# Shaping a minibinder for a bacterial pentapeptide repeat protein

The target is a bacterial pentapeptide repeat-containing protein, shown here possibly as a single domain: MLWGFLGLAMMVPGLLNAADPDDYLKLKETGVCRRCNLERVDLQGAQLKGVNLGGANLRNADLTLTNLESANLGGADLRGAKLDRAFMNEAILCNTIMPDGHIEYSGCLLPTLKQLLNAFEQR

The starting binder has 80 residues: NSEDEEGIQEAEVTSDKFILEYDGDLHEVVYTVNVTLDKKAKEVKVELLSIESDNEEIKKGMAKVIEKVIKKALEKHFFN

Folding the sequences together gives this model.
Amino acid sequence: MLWGFLGLAMMVPGLLNAADPDDYLKLKETGVCRRCNLERVDLQGAQLKGVNLGGANLRNADLTLTNLESANLGGADLRGAKLDRAFMNEAILCNTIMPDGHIEYSGCLLPTLKQLLNAFEQR
Amino acid sequence: NSEDEEGIQEAEVTSDKFILEYDGDLHEVVYTVNVTLDKKAKEVKVELLSIESDNEEIKKGMAKVIEKVIKKALEKHFFN
């Protein structure tokens, strides 16, 4: 019943309206996947410290237990994503659509905070 | 006296132009804040002087967050 199953789903990424296999491979090989289509991707437990996912489509992705420490998620869309027990310390959340649909802007201010800290601590 | 009497500092910072992606579109944002730090009174005042973007929802969302986040972060760093 599953004949012809080999490779078709992997060779036609847009047909499934889900993660683009080329984008998934790009993330794994380079740690940079800006504006990628990672919708519904299974990244459970993945080690993604410091990766660049800026602008990525992560709608309904499974990021449970994922290490996203210091990752760039600016502009990313996480609606419906699972973030249970993900490690997000120092992740950049700038104009990031969170799983519940609210938009997080706090990470947009990090450069300004560093400038202010430098200005005030030099006295 | 017209001088800083110790513990009162002021800085004006204009952000670099940065680009936010929102719902598939790219939007440029620049903002300027003025921050007063009073170490003696343990007080931080943050004033958003301007915010420029072609997207009103981004401006509204950022305007509310900018003053609050900067104030809390500086209070935590200097007074906590």

The site includes a helical stretch of the target, bearing L109, T112, L113, L116, L117 and F120, and strands and loops bearing R34, R35, C94 and N95. The binder meets it with a helix and several strands.

All structures and binding effects here are computed; none has been measured. Each design alters the current lead, initially the starting binder, and is compared with it. Substitutions always refer to binder residues.

## Design 1

Problem: What does V69→W do in the binder's helix?

Solution: The design ranks better and becomes the current lead. Valine touches only the target's L109, whereas tryptophan also reaches S106, L110 and L113. The broad ring probably buries more of this leucine-rich surface.

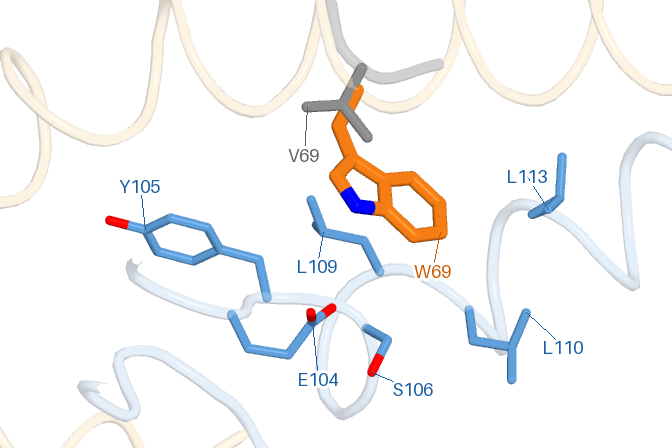
V69→W near target S106, L109, L110 and L113, with the old binder overlaid on the new pose (old side chain gray, new orange, target residues blue). These views use one predicted model apiece and draw its polar contacts as dashes; the discussion ignores those that don't recur across predictions.

## Design 2

Problem: How does the strand substitution L20→E fare?

Solution: The modelled interaction gets weaker, so the lead stays. Leucine rests against the target's N95, but glutamate only grazes C94, and binder E21 loses its backbone hydrogen bond to N95. The new charge apparently finds no partner.

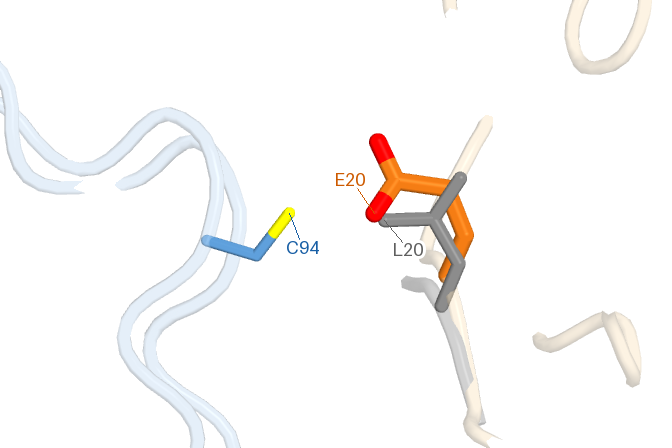
L20→E beside target C94, with the old binder overlaid on the new pose.

## Design 3

Problem: What if L20→E comes with the neighbouring E21→D?

Solution: The predicted effect is positive, and both are carried forward. E20 takes over E21's salt bridges to target R34 and R35 and its backbone hydrogen bond to N95, while D21 makes little contact. Binder S15 also gains a hydrogen bond to target T112. Since L20→E alone ranks worse, shortening residue 21 seems to let E20 reach the arginines.

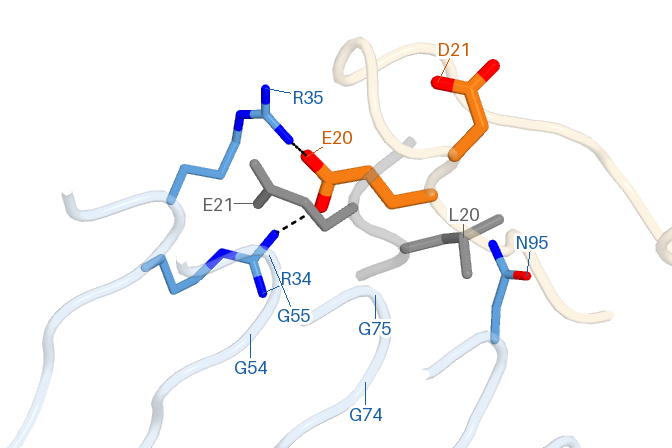
L20→E and E21→D near target R34, R35 and N95.

## Design 4

Problem: What follows from L37→Y in a strand and I70→K in the helix?

Solution: By the model, this design is far less likely to bind, and it is dropped. In the lead, L37 touches the target's F120 and I70 its L116. The variant cannot be placed reliably, so crowding by tyrosine and burial of lysine's charge remain guesses.

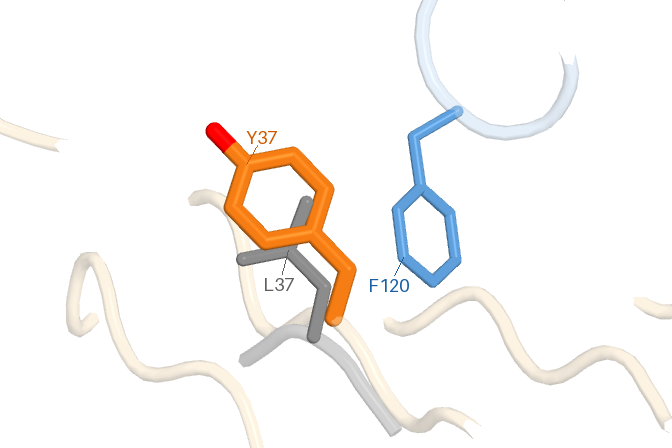
L37→Y beside target F120, with the variant overlaid on the lead's pose.

## Design 5

Problem: How does the helix respond to I58→S and F78→I?

Solution: The pair is expected to reduce affinity sharply and is discarded. Serine gives up I58's packing on target N95 and Y105. Isoleucine only brushes target L117, where F78 covers both L117 and F120. Either loss of nonpolar contact could be responsible.

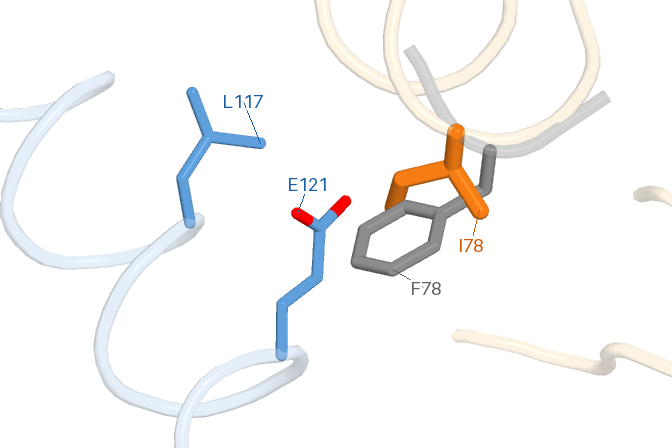
F78→I near target L117 and E121, with the old binder overlaid on the new pose.

## Design 6

Problem: What comes of A73→V in the helix?

Solution: It ranks far worse, leaving the lead in place. Both residues touch the target's L113, but contacts shift elsewhere, including loss of the hydrogen bond from binder S15 to target T112. The branched side chain may push a tight interface out of alignment.

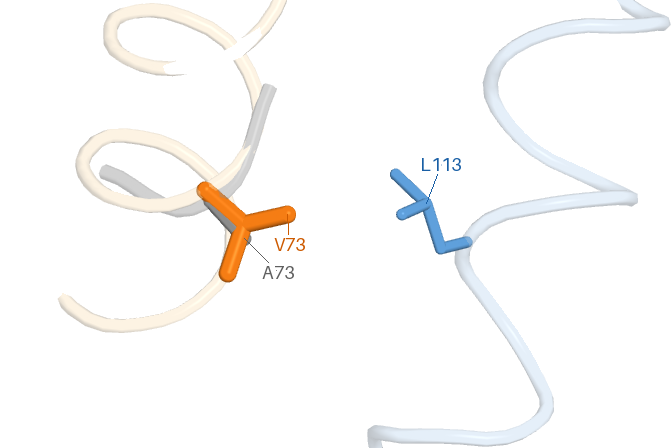
A73→V beside target L113.

## Design 7

Problem: Does the helix substitution I66→M change anything?

Solution: Predicted binding is essentially unchanged, and I66 stays. Both side chains lie against the target's L109, suggesting that this spot accepts more than one nonpolar shape.

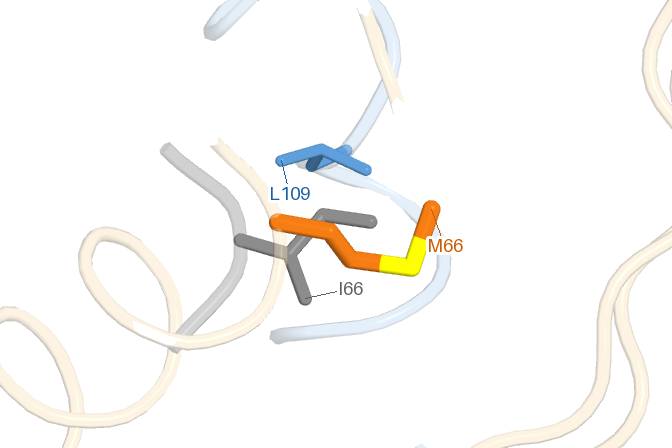
I66→M beside target L109.

## Design 8

Problem: What happens with E20→D in a strand and I70→E in the helix?

Solution: The predicted effect is strongly negative, and neither is kept. No dependable pose emerges. Aspartate may be too short for E20's salt bridges to target R34 and R35, or glutamate may be unwelcome where I70 meets target L116.

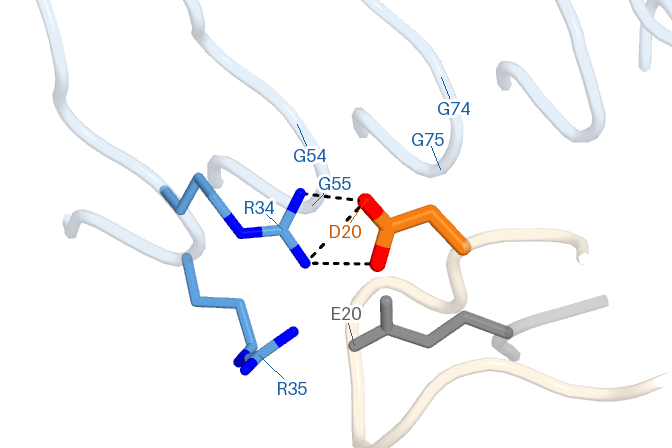
E20→D near target R34 and R35.

## Design 9

Problem: How do E6→S in a loop and I66→E in the helix fare?

Solution: The modelled interaction gets much weaker, so the lead holds. Serine loses only a marginal contact with target R123. E66 still touches target L109, while binder Y22 loses its hydrogen bonds to target N95. A charge against leucine is the likelier cause, though it is not tested alone.

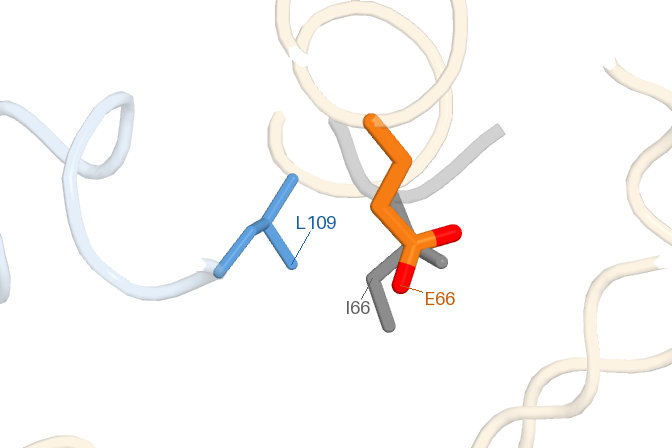
I66→E beside target L109.

## Design 10

Problem: What does I19→K do in its strand?

Solution: It is expected to reduce affinity greatly and is set aside. Isoleucine nestles against target C94, N95 and C108, whereas lysine makes no lasting contact. Binder E20 also loses its salt bridge to target R34, so I19 probably helps anchor the strand.

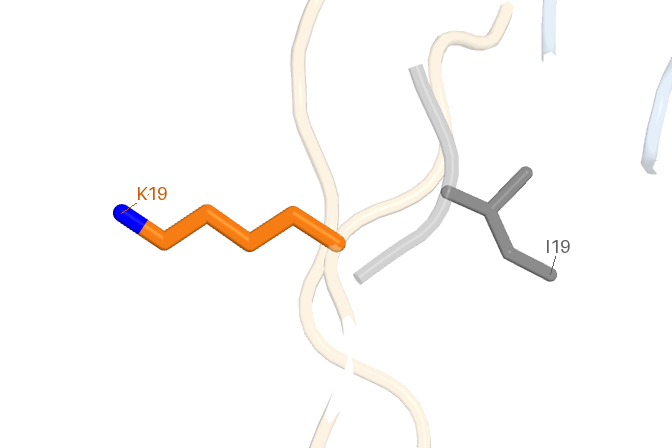
I19→K, with the old binder overlaid on the new pose and no target residue near enough to draw.

## Design 11

Problem: What is the effect of H77→S in the helix?

Solution: The design ranks about the same, and H77 remains. Serine loses histidine's hydrogen bond to target E121 and most of its contact with L117. Those contacts evidently contribute little.

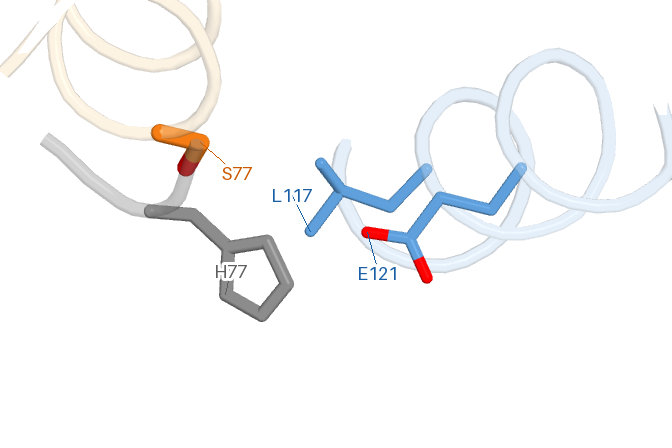
H77→S near target L117 and E121.

## Design 12

Problem: Where does the strand substitution Y31→H lead?

Solution: By the model, the design is more likely to bind, and it becomes the current lead. Histidine keeps tyrosine's packing and hydrogen bond with target T112 but no longer touches L109. The smaller ring may fit more easily; the contacts alone do not explain the gain.

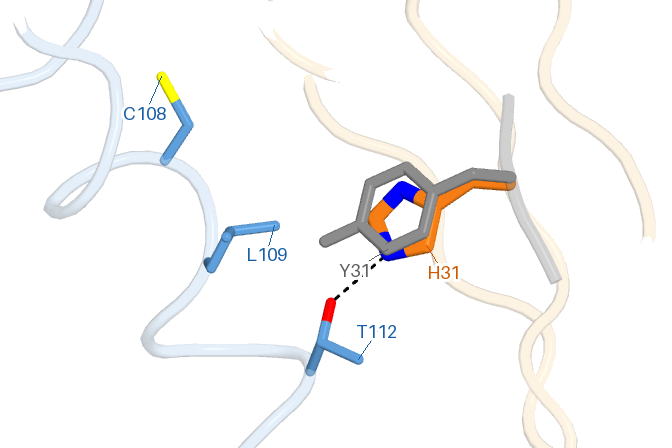
Y31→H near target C108, L109 and T112.

## Design 13

Problem: How does L74→R fare in the helix?

Solution: Its predicted effect is strongly negative, so L74 stays. Leucine sits among target L113, L116 and L117, and with arginine the model finds no convincing pose. Burying a charge among leucines is probably costly.

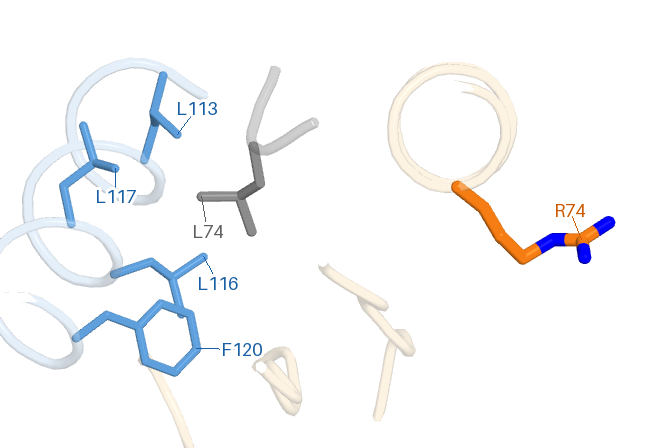
L74→R near target L113, L116 and L117, with the variant overlaid on the lead's pose.

## Design 14

Problem: What about I58→R, earlier in the helix?

Solution: The design ranks far worse and is dropped. I58 rests on target N95, while the arginine variant's placement is uncertain. Together with design 5, this suggests a preference for a nonpolar side chain.

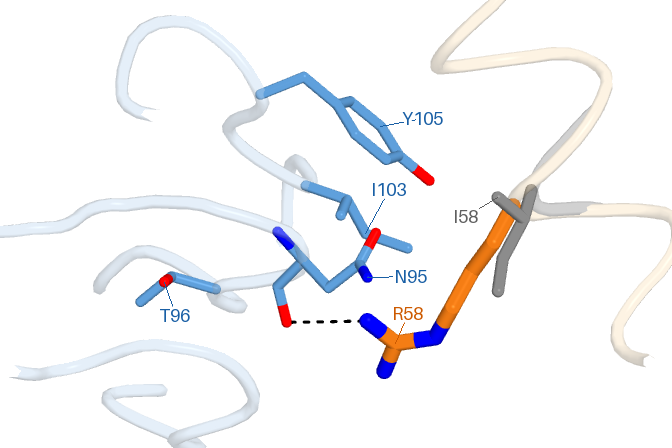
I58→R near target N95, T96, I103 and Y105.

## Design 15

Problem: What results from Y22→N in a loop and G61→L in the helix?

Solution: Modelled binding becomes much weaker, and the lead is unchanged. Y22 touches target G75, N95 and I97 and hydrogen bonds to N95; asparagine offers only a hydrogen bond to G75's backbone. L61 merely skims target I103 and Y105. Losing the ring is a plausible cause, but leucine may contribute.

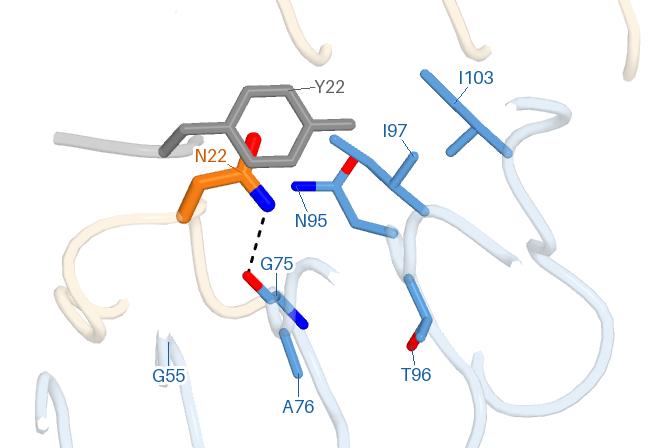
Y22→N near target G75, N95 and I97.

## Design 16

Problem: How do K17→P in a loop and V65→I in the helix fare?

Solution: They are expected to enhance affinity, and both join the current lead. V65 hardly reaches target Y105 and L109, but isoleucine packs against both and S106. Proline loses most of lysine's contact with target C108, yet may stiffen the loop. Either could account for the gain.

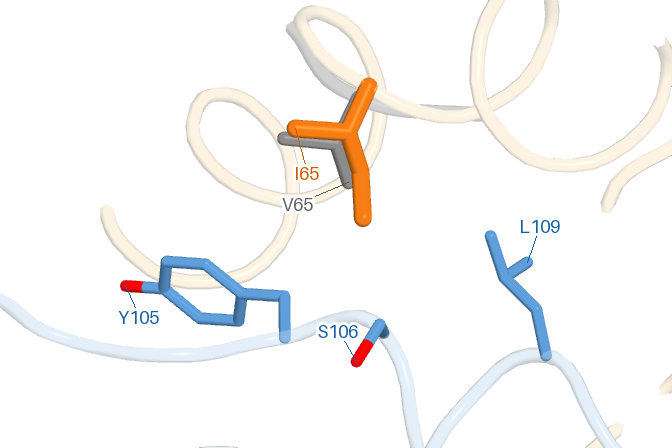
V65→I near target Y105, S106 and L109.

## Design 17

Problem: What do V13→F in a strand and F78→L in the helix bring?

Solution: The design ranks worse and is not kept. F13 trades valine's contact with target L116 for T112, and binder T14 and S15 lose hydrogen bonds to target Q115. L78 retains target L117 but loses F120 and E121, echoing design 5. Both changes could matter.

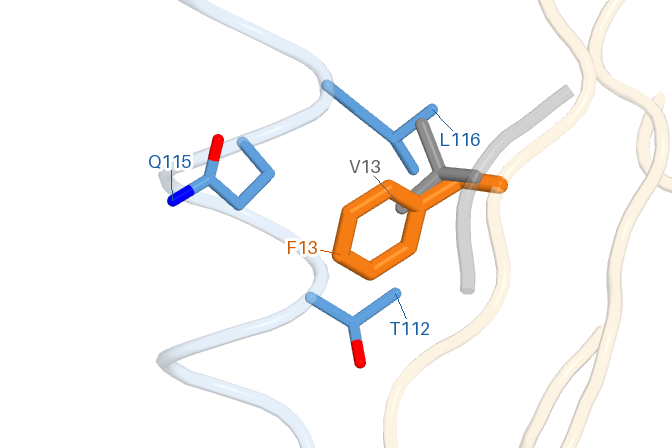
V13→F near target T112, Q115 and L116.

## Design 18

Problem: How does the strand substitution S15→Y compare?

Solution: The predicted effect is neutral, so S15 stays. Serine's hydrogen bonds to target T112 and Q115 give way to ring packing on P111 and Q115. The gains and losses seem to cancel.

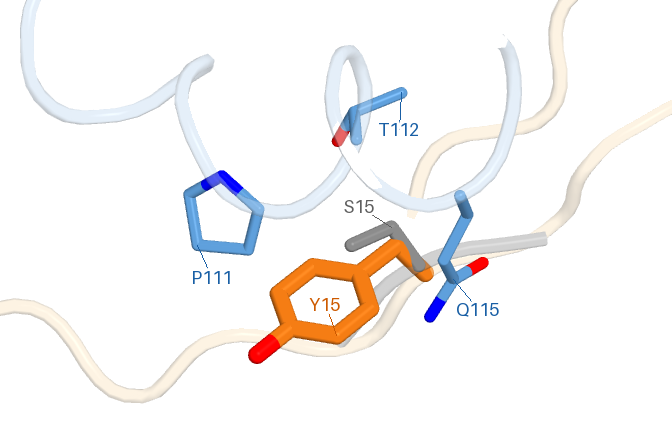
S15→Y near target P111, T112 and Q115.

## Design 19

Problem: What happens with L74→Y and H77→F in the helix?

Solution: This design is far less likely to bind, by the model, and is discarded. Y74 gains a hydrogen bond to target T112 but loses L117. F77 packs on target L113 and L117, giving up the hydrogen bond to E121. Design 11 suggests that bond is dispensable, so crowding by the larger rings seems more plausible.

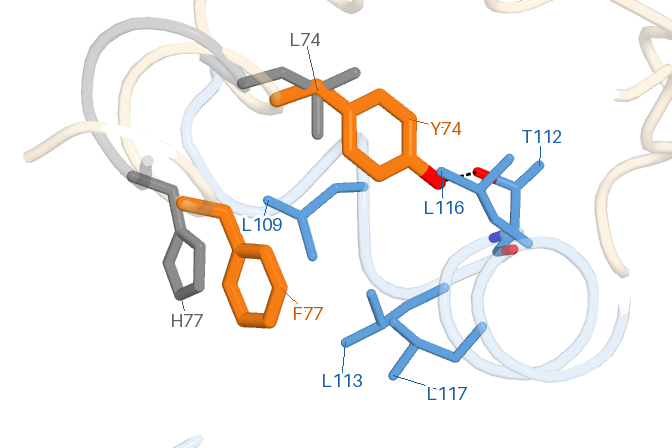
L74→Y and H77→F near target T112, L113, L116 and L117, with the old binder overlaid on the new pose.

## What this target wants

The best overall is design 16, which carries K17→P, L20→E, E21→D, Y31→H, V65→I and V69→W. It ranks far better than the start and has a confidently predicted interface.

Its sequence is: NSEDEEGIQEAEVTSDPFIEDYDGDLHEVVHTVNVTLDKKAKEVKVELLSIESDNEEIKKGMAKIIEKWIKKALEKHFFN

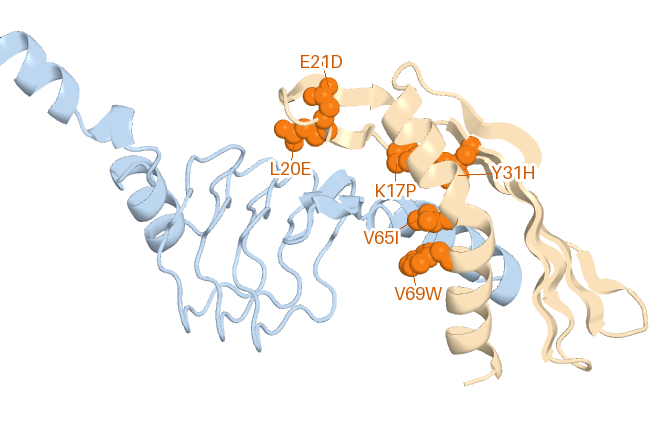
The final complex, with the target pale blue, the binder pale orange and side chains differing from the start as orange spheres.

The predictions favor a fitted nonpolar face against the target's leucine-rich helix: a large ring at binder position 69, a small residue at 73, leucine at 74, and isoleucine or methionine at 66. Paired substitutions more tentatively support binder I58, I65 and I70, with L37 and F78 against target F120.

By the target's loops, the model prefers nonpolar binder I19, probably aromatic Y22, and E20 accompanied by D21 to engage target R34 and R35. Binder H31 suits target T112, while binder position 15 tolerates tyrosine and 77 tolerates serine.

The predictions disfavor charge at the binder's nonpolar contacts, extra bulk at 73 and probably 74, and apparently smaller side chains at 22 and 78.